Designing a minibinder for a phosphotyrosine protein phosphatase I domain

The binder covers a surface made mostly of loops, with exposed aromatic side chains and arginines nearby. That surface belongs to a phosphotyrosine protein phosphatase I domain-containing protein from unclassified Deltaproteobacteria. All structures and binding effects here are computed, not measured, and may be mistaken.

Target sequence: MKKVIFLCLGNSCRSQMAEAFAKMYGKGIIEAYSAGARPAGYVHSHTVTVMNEVGVNLGGHTSKPIDRNFLEQMDWVVTMTRESRAVVSSLPSHIHCVHWDVDDPVFVFGKEERVLQAFRLTRDHIKKKVLALIEDIKQRD

Starting binder, 67 residues: NRESDAELSRKLMEFIRENLNGRPISIVMKEFLGKQFGLDPEDEDNEERKKRIFRRLMRLYFEALAQ

Each variant is made from, and compared with, the template, meaning the best design so far. Mutations are always in the binder, and target residues are labelled as such.

Q: In the binder's third helix, K50 rests on target F109, and F54 on target V106, F107 and F109. Would K50→R + F54→M make a stronger or a weaker candidate?

A: Weaker, the prediction suggests, so the template stays. The variant cannot be placed reliably on the target, and neither mutation can be singled out.

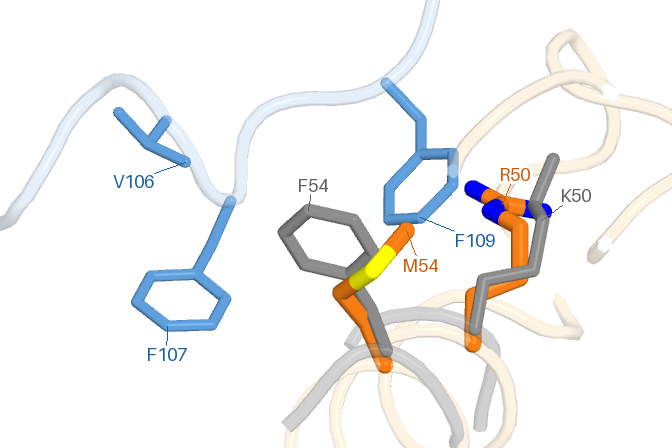
K50→R + F54→M laid onto the template's pose, with old side chains gray, new ones orange, and target V106, F107 and F109 blue. Dashes in these pictures mark polar contacts in a single prediction; the text goes by what most predictions agree on, which may be fewer bonds.

Q: F62, in the third helix, touches target P39 and A40. Is the F62→Q variant expected to hold on as well as before?

A: Yes, about as well in the model, and it is not kept. Q62 lies against target R38, and binder S26 gains a backbone hydrogen bond to target Y42, perhaps offsetting the lost ring.

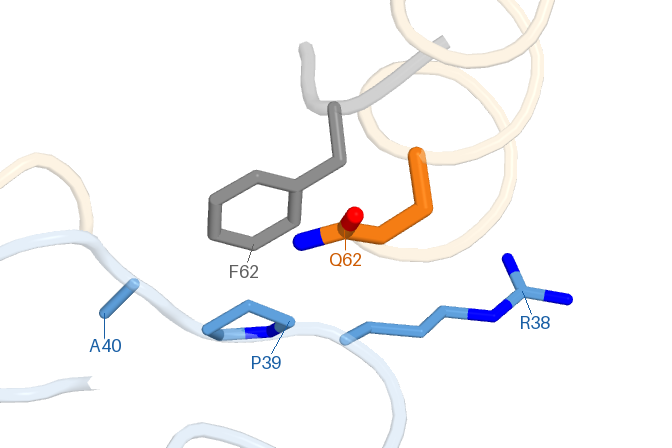
F62→Q beside target R38, P39 and A40.

Q: In the second helix, K30 and L33 touch target F109, and K30 hydrogen-bonds to the backbone of target V106 and V108. Would K30→Y + L33→M strengthen the modelled grip?

A: No, predicted binding stays roughly level, and the template stands. Both new residues touch target F109, but the lysine's hydrogen bonds disappear. The pose shifts, losing bonds to target H44 and G110 while binder E44 gains a salt bridge to target K111. Gains and losses may cancel.

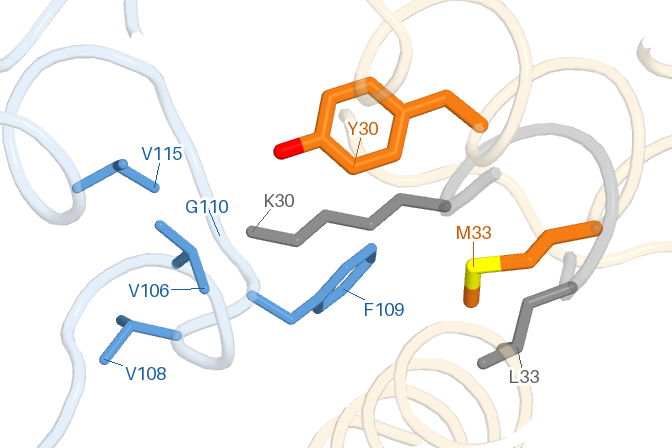
K30→Y + L33→M with target V106, V108, F109, G110 and V115.

Q: Loop residue D43 grazes target F109 and G110, while F62 meets target P39 and A40. Would D43→S + F62→Y be predicted to bind less well than the template?

A: No, better binding is predicted, and this becomes the template. S43 remains peripheral, Y62 contacts target R38 and P39, and binder K51 leaves target F109. A ring with a polar tip may suit the arginine and proline, but either mutation could be responsible.

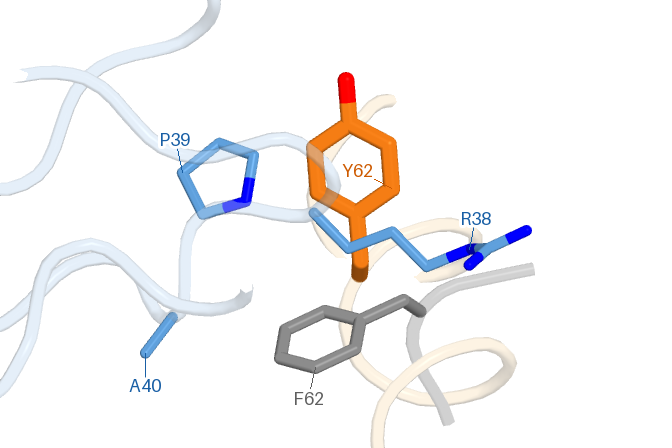
F62→Y beside target R38, P39 and A40.

Q: Loop residue P24 has no consistent contact in this template, and K50 lies against target F109. What's the verdict on P24→V + K50→M?

A: Unfavourable, with far weaker predicted binding, so both are dropped. No dependable pose emerges. Losing proline's rigidity or lysine's charge might matter, but there are no contacts to judge by.

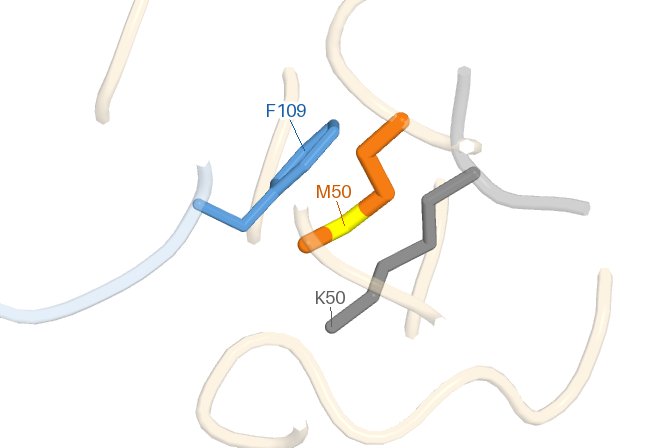
K50→M laid onto the template's pose, beside target F109.

Q: K30 bonds to the backbone of target V106 and V108 and touches target F109, while third-helix L65 has no steady partner. Does K30→V + L65→E gain or lose computed affinity?

A: It loses a great deal of predicted affinity and is discarded. Its placement is uncertain. Lost hydrogen bonds seem an incomplete explanation, since the Y30 variant also lacks them. Valine may be too short or suit the helix poorly, or E65 may do the harm.

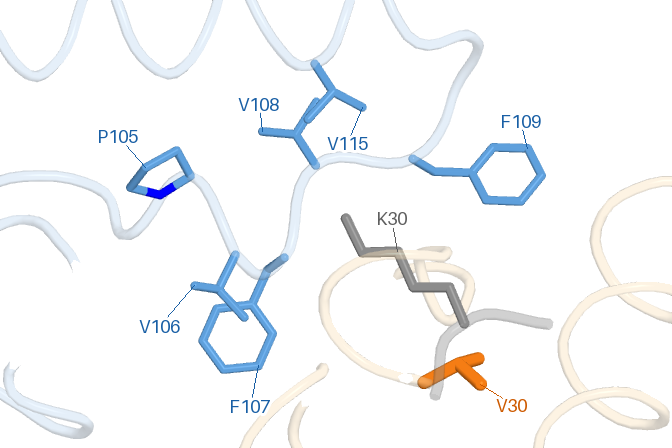
K30→V with target P105, V106, F107, V108, F109 and V115.

Q: F54 sits against target V106, F107 and F109. Would F54→L make a stronger or a weaker candidate?

A: Stronger, by prediction, and it becomes the template. L54 keeps target F107 and F109 but leaves target V106, while binder P24 meets target H44. Leucine is still hydrophobic and may fit more comfortably against the two rings.

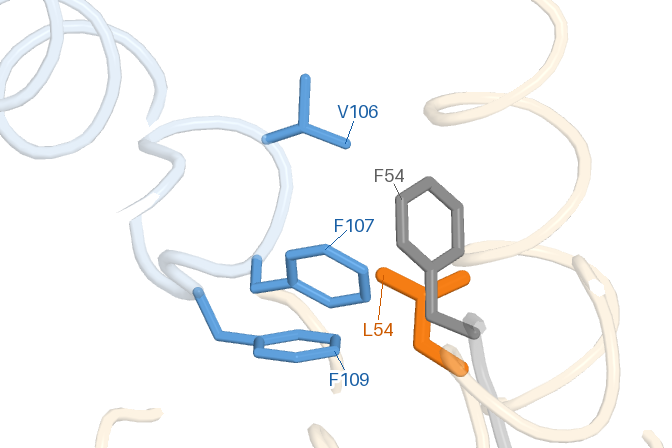
F54→L against target V106, F107 and F109.

Q: Loop residue E42 brushes target G110 and K111, and L54 contacts target F107 and F109. Is E42→D + L54→F expected to hold on as well as before?

A: No, its modelled hold is far weaker, and the template stays. D42 makes a backbone-to-backbone hydrogen bond with target K111, and F54 regains target V106, but binder P24 leaves target H44. Undoing the favourable leucine plausibly contributes, though this pair cannot apportion the loss.

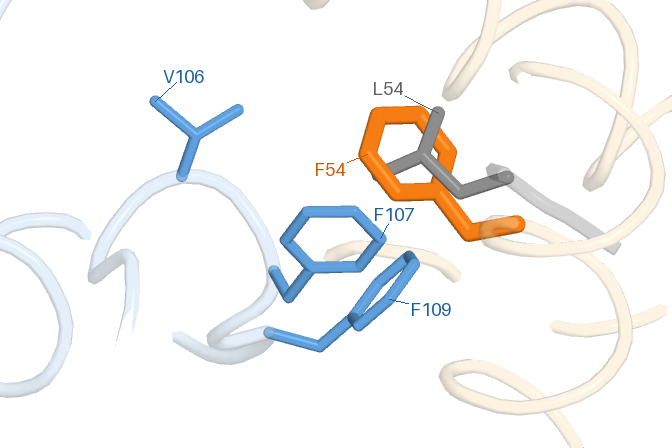
L54→F against target V106, F107 and F109.

Q: P24, just before the second helix, now rests on target Y42 and H44. Would P24→D strengthen the predicted grip?

A: Yes, computed binding strengthens, and D24 joins the template. It keeps both contacts and adds target S45, hydrogen-bonding to its backbone and side chain. Proline's side chain cannot make such bonds, which probably explains the gain.

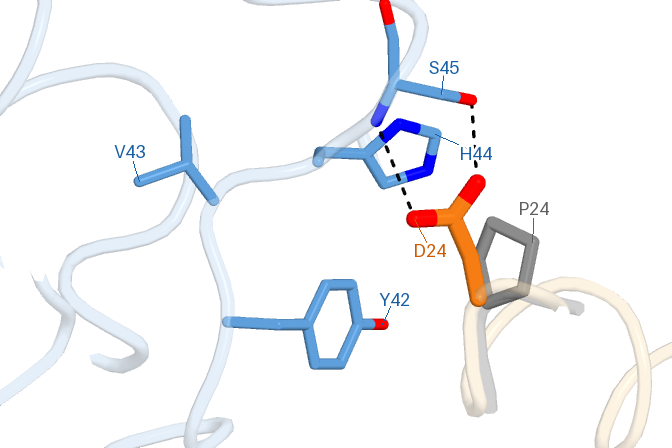
P24→D with target Y42, V43, H44 and S45.

Q: First-helix E18 has no lasting target contact. Second-helix S26 hydrogen-bonds to target H44 and makes a backbone bond with target Y42. Would E18→K + S26→D be expected to bind less well than the template?

A: No, better binding is expected, and both enter the template. D26 keeps the bond to target H44, loses that to target Y42 and touches target V106. A carboxylate may suit the histidine, although K18, still without a steady contact, could contribute indirectly.

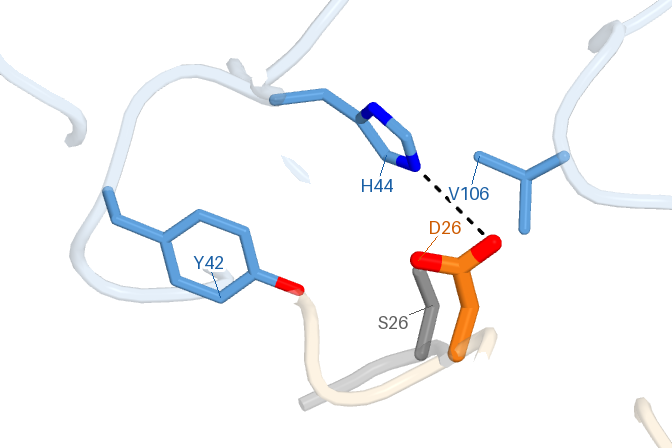
S26→D with target Y42, H44 and V106.

Q: Third-helix R55 forms a salt bridge with target E83 and leans on target F107. What's the verdict on R55→K?

A: Neutral, with predicted binding essentially unchanged, so R55 stays. K55 keeps target F107 without the salt bridge, and binder Y62 picks up target P39. The bridge may add little, as is common for charges exposed to water.

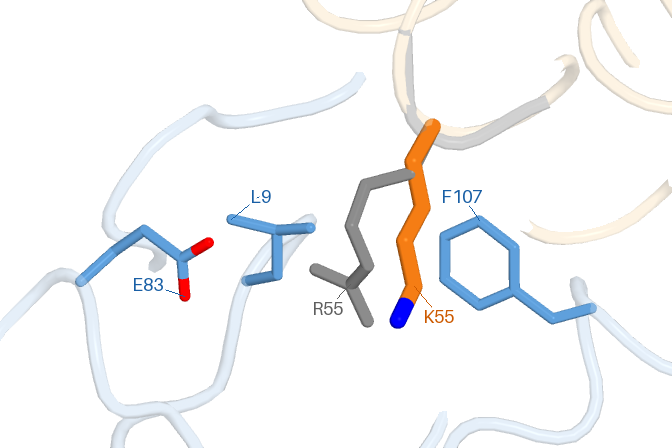
R55→K with target L9, E83 and F107.

Q: Loop residue E44 lies against target R114 and forms a salt bridge with it. Does E44→Q gain or lose predicted affinity?

A: Neither; computed affinity is similar, and E44 stays. Q44 keeps the contact without the charge pairing, and binder Y62 again reaches target P39. Glutamine's similar shape may be enough here.

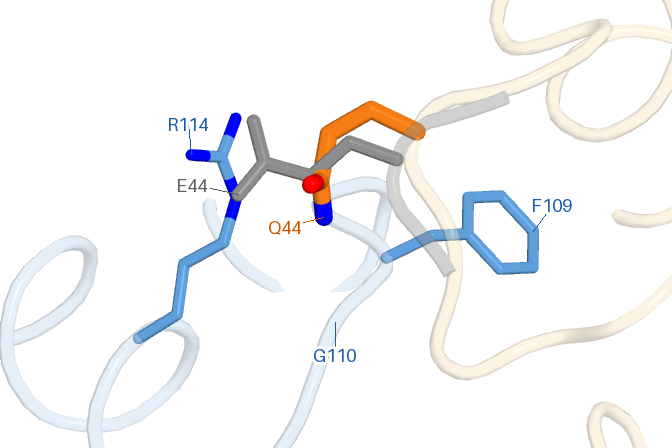
E44→Q with target F109, G110 and R114.

Q: E42 now rests against target G110 and K111. Would E42→Y make a stronger or a weaker candidate?

A: Neither; it seems equivalent in the model and is not adopted. The new tyrosine bonds backbone to backbone with target K111, while binder P41 loses its contact with target F109. Such a bond needs no particular side chain, which may explain the tolerance.

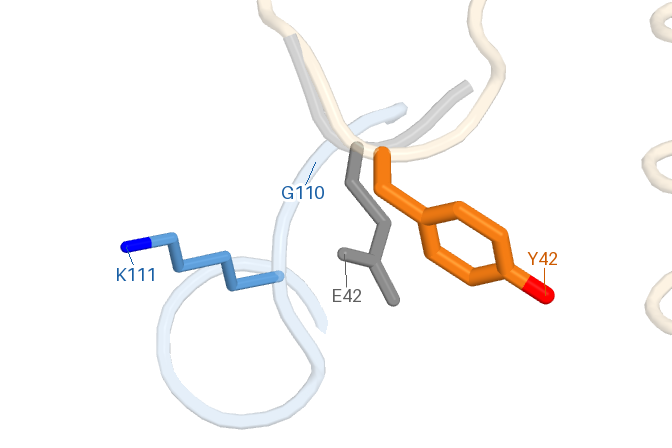
E42→Y beside target G110 and K111.

Q: E42 lies on target G110 and K111, and K50 on target F109. Is the E42→H + K50→H variant expected to hold on as well as the template?

A: No, it is predicted to hold far less well and is dropped. H42 only skims the same neighbours, and H50 still touches target F109. These modest changes do not explain so large a loss, though this is another unfavourable pair that replaces K50.

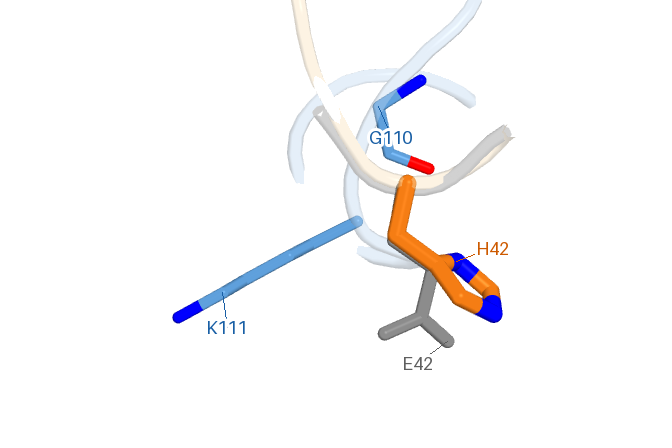
E42→H beside target G110 and K111.

Q: D26 hydrogen-bonds to target H44 and touches target V106. Would D26→F strengthen the predicted grip?

A: No, the modelled grip weakens, so D26 stays. F26 touches target S12, A40, H44 and V106 but makes no hydrogen bond. Binder M58 trades target V106 for target L9, and binder P41 leaves target F109. Wider contact apparently fails to replace the polar bond that both serine and aspartate supply.

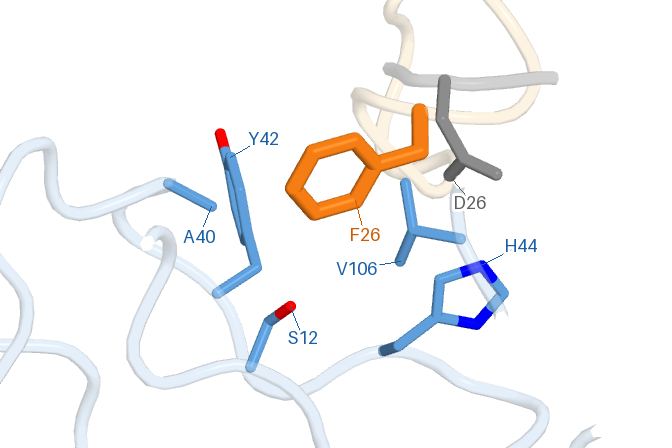
D26→F among target S12, A40, Y42, H44 and V106.

Q: E42 contacts target G110 and K111. Would a variant with E42→D alone be predicted to bind less well than the template?

A: No, comparable binding is predicted, and the template is unchanged. D42 makes the backbone bond to target K111. This points toward L54→F as the cause of the earlier loss with E42→D + L54→F, although the template has changed since.

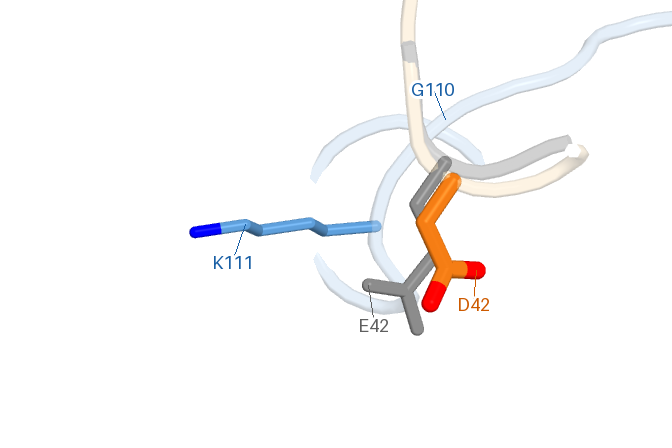
E42→D beside target G110 and K111.

Q: D24 touches target Y42, H44 and S45, hydrogen-bonding to the last, and L33 touches target F109. What's the verdict on D24→H + L33→I?

A: Neutral for predicted binding, so neither is kept. H24 reproduces the bonds to target S45, I33 stays on target F109, and binder D26 gains hydrogen bonds to target Y42. Position 24 may depend more on hydrogen bonding than on negative charge.

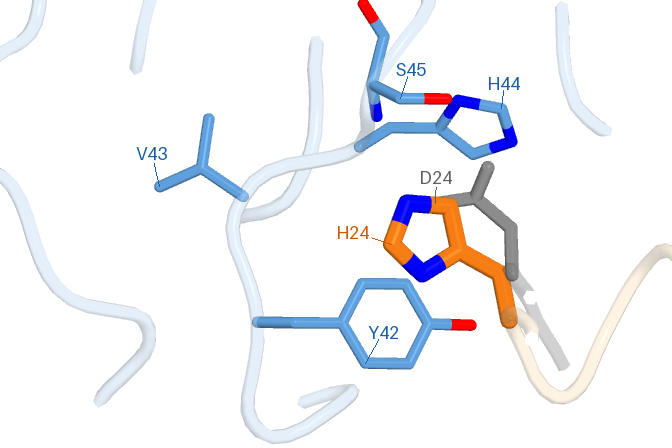
D24→H with target Y42, V43, H44 and S45.

Q: L54 nestles against target F107 and F109. Does L54→R gain or lose computed affinity?

A: It loses heavily in predicted affinity, and L54 stays. No trustworthy pose is found. The likely reason is the cost of placing a long, charged side chain in a snug hydrophobic site.

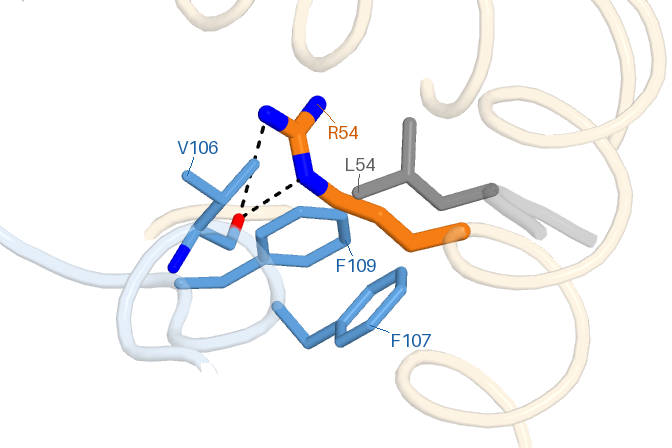
L54→R with target V106, F107 and F109.

The best design carries E18→K + P24→D + S26→D + D43→S + F54→L + F62→Y and is predicted to bind far better than the starting binder.

Final sequence: NRESDAELSRKLMEFIRKNLNGRDIDIVMKEFLGKQFGLDPESEDNEERKKRILRRLMRLYYEALAQ

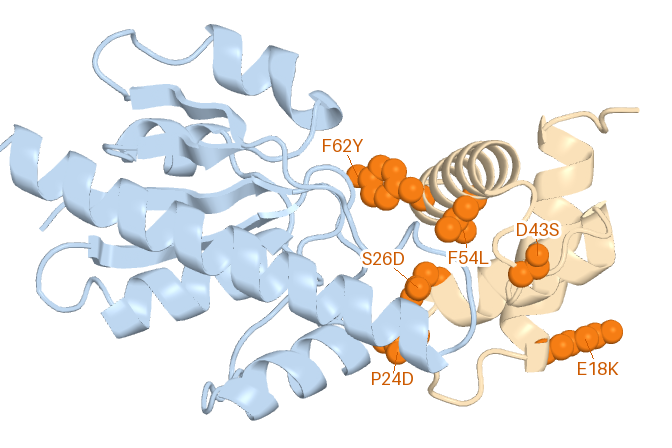
The final complex, with the target pale blue, the binder pale orange and side chains that differ from the start as orange spheres.

The predictions favour a binder that surrounds target F107 and F109, using L33, P41, L54 and M58 together with the long side chains of K30, K50, K51 and R55. At position 54, leucine does better than phenylalanine and far better than arginine. Against target H44 and S45, the predictions favour hydrogen-bonding side chains: aspartate or apparently histidine at binder position 24, and a small polar residue such as aspartate at 26. Tyrosine at 62, beside target R38, is worth keeping, though its benefit is not separated from that of D43→S.

There is more freedom at binder position 42, which accepts aspartate or tyrosine, and the salt bridges of binder E44 and R55 each appear dispensable. The predictions argue against arginine or a return to phenylalanine at 54, and against phenylalanine at 26. They also suggest avoiding K30→V + L65→E and leaving K50 in place, although the evidence there comes only from paired mutations.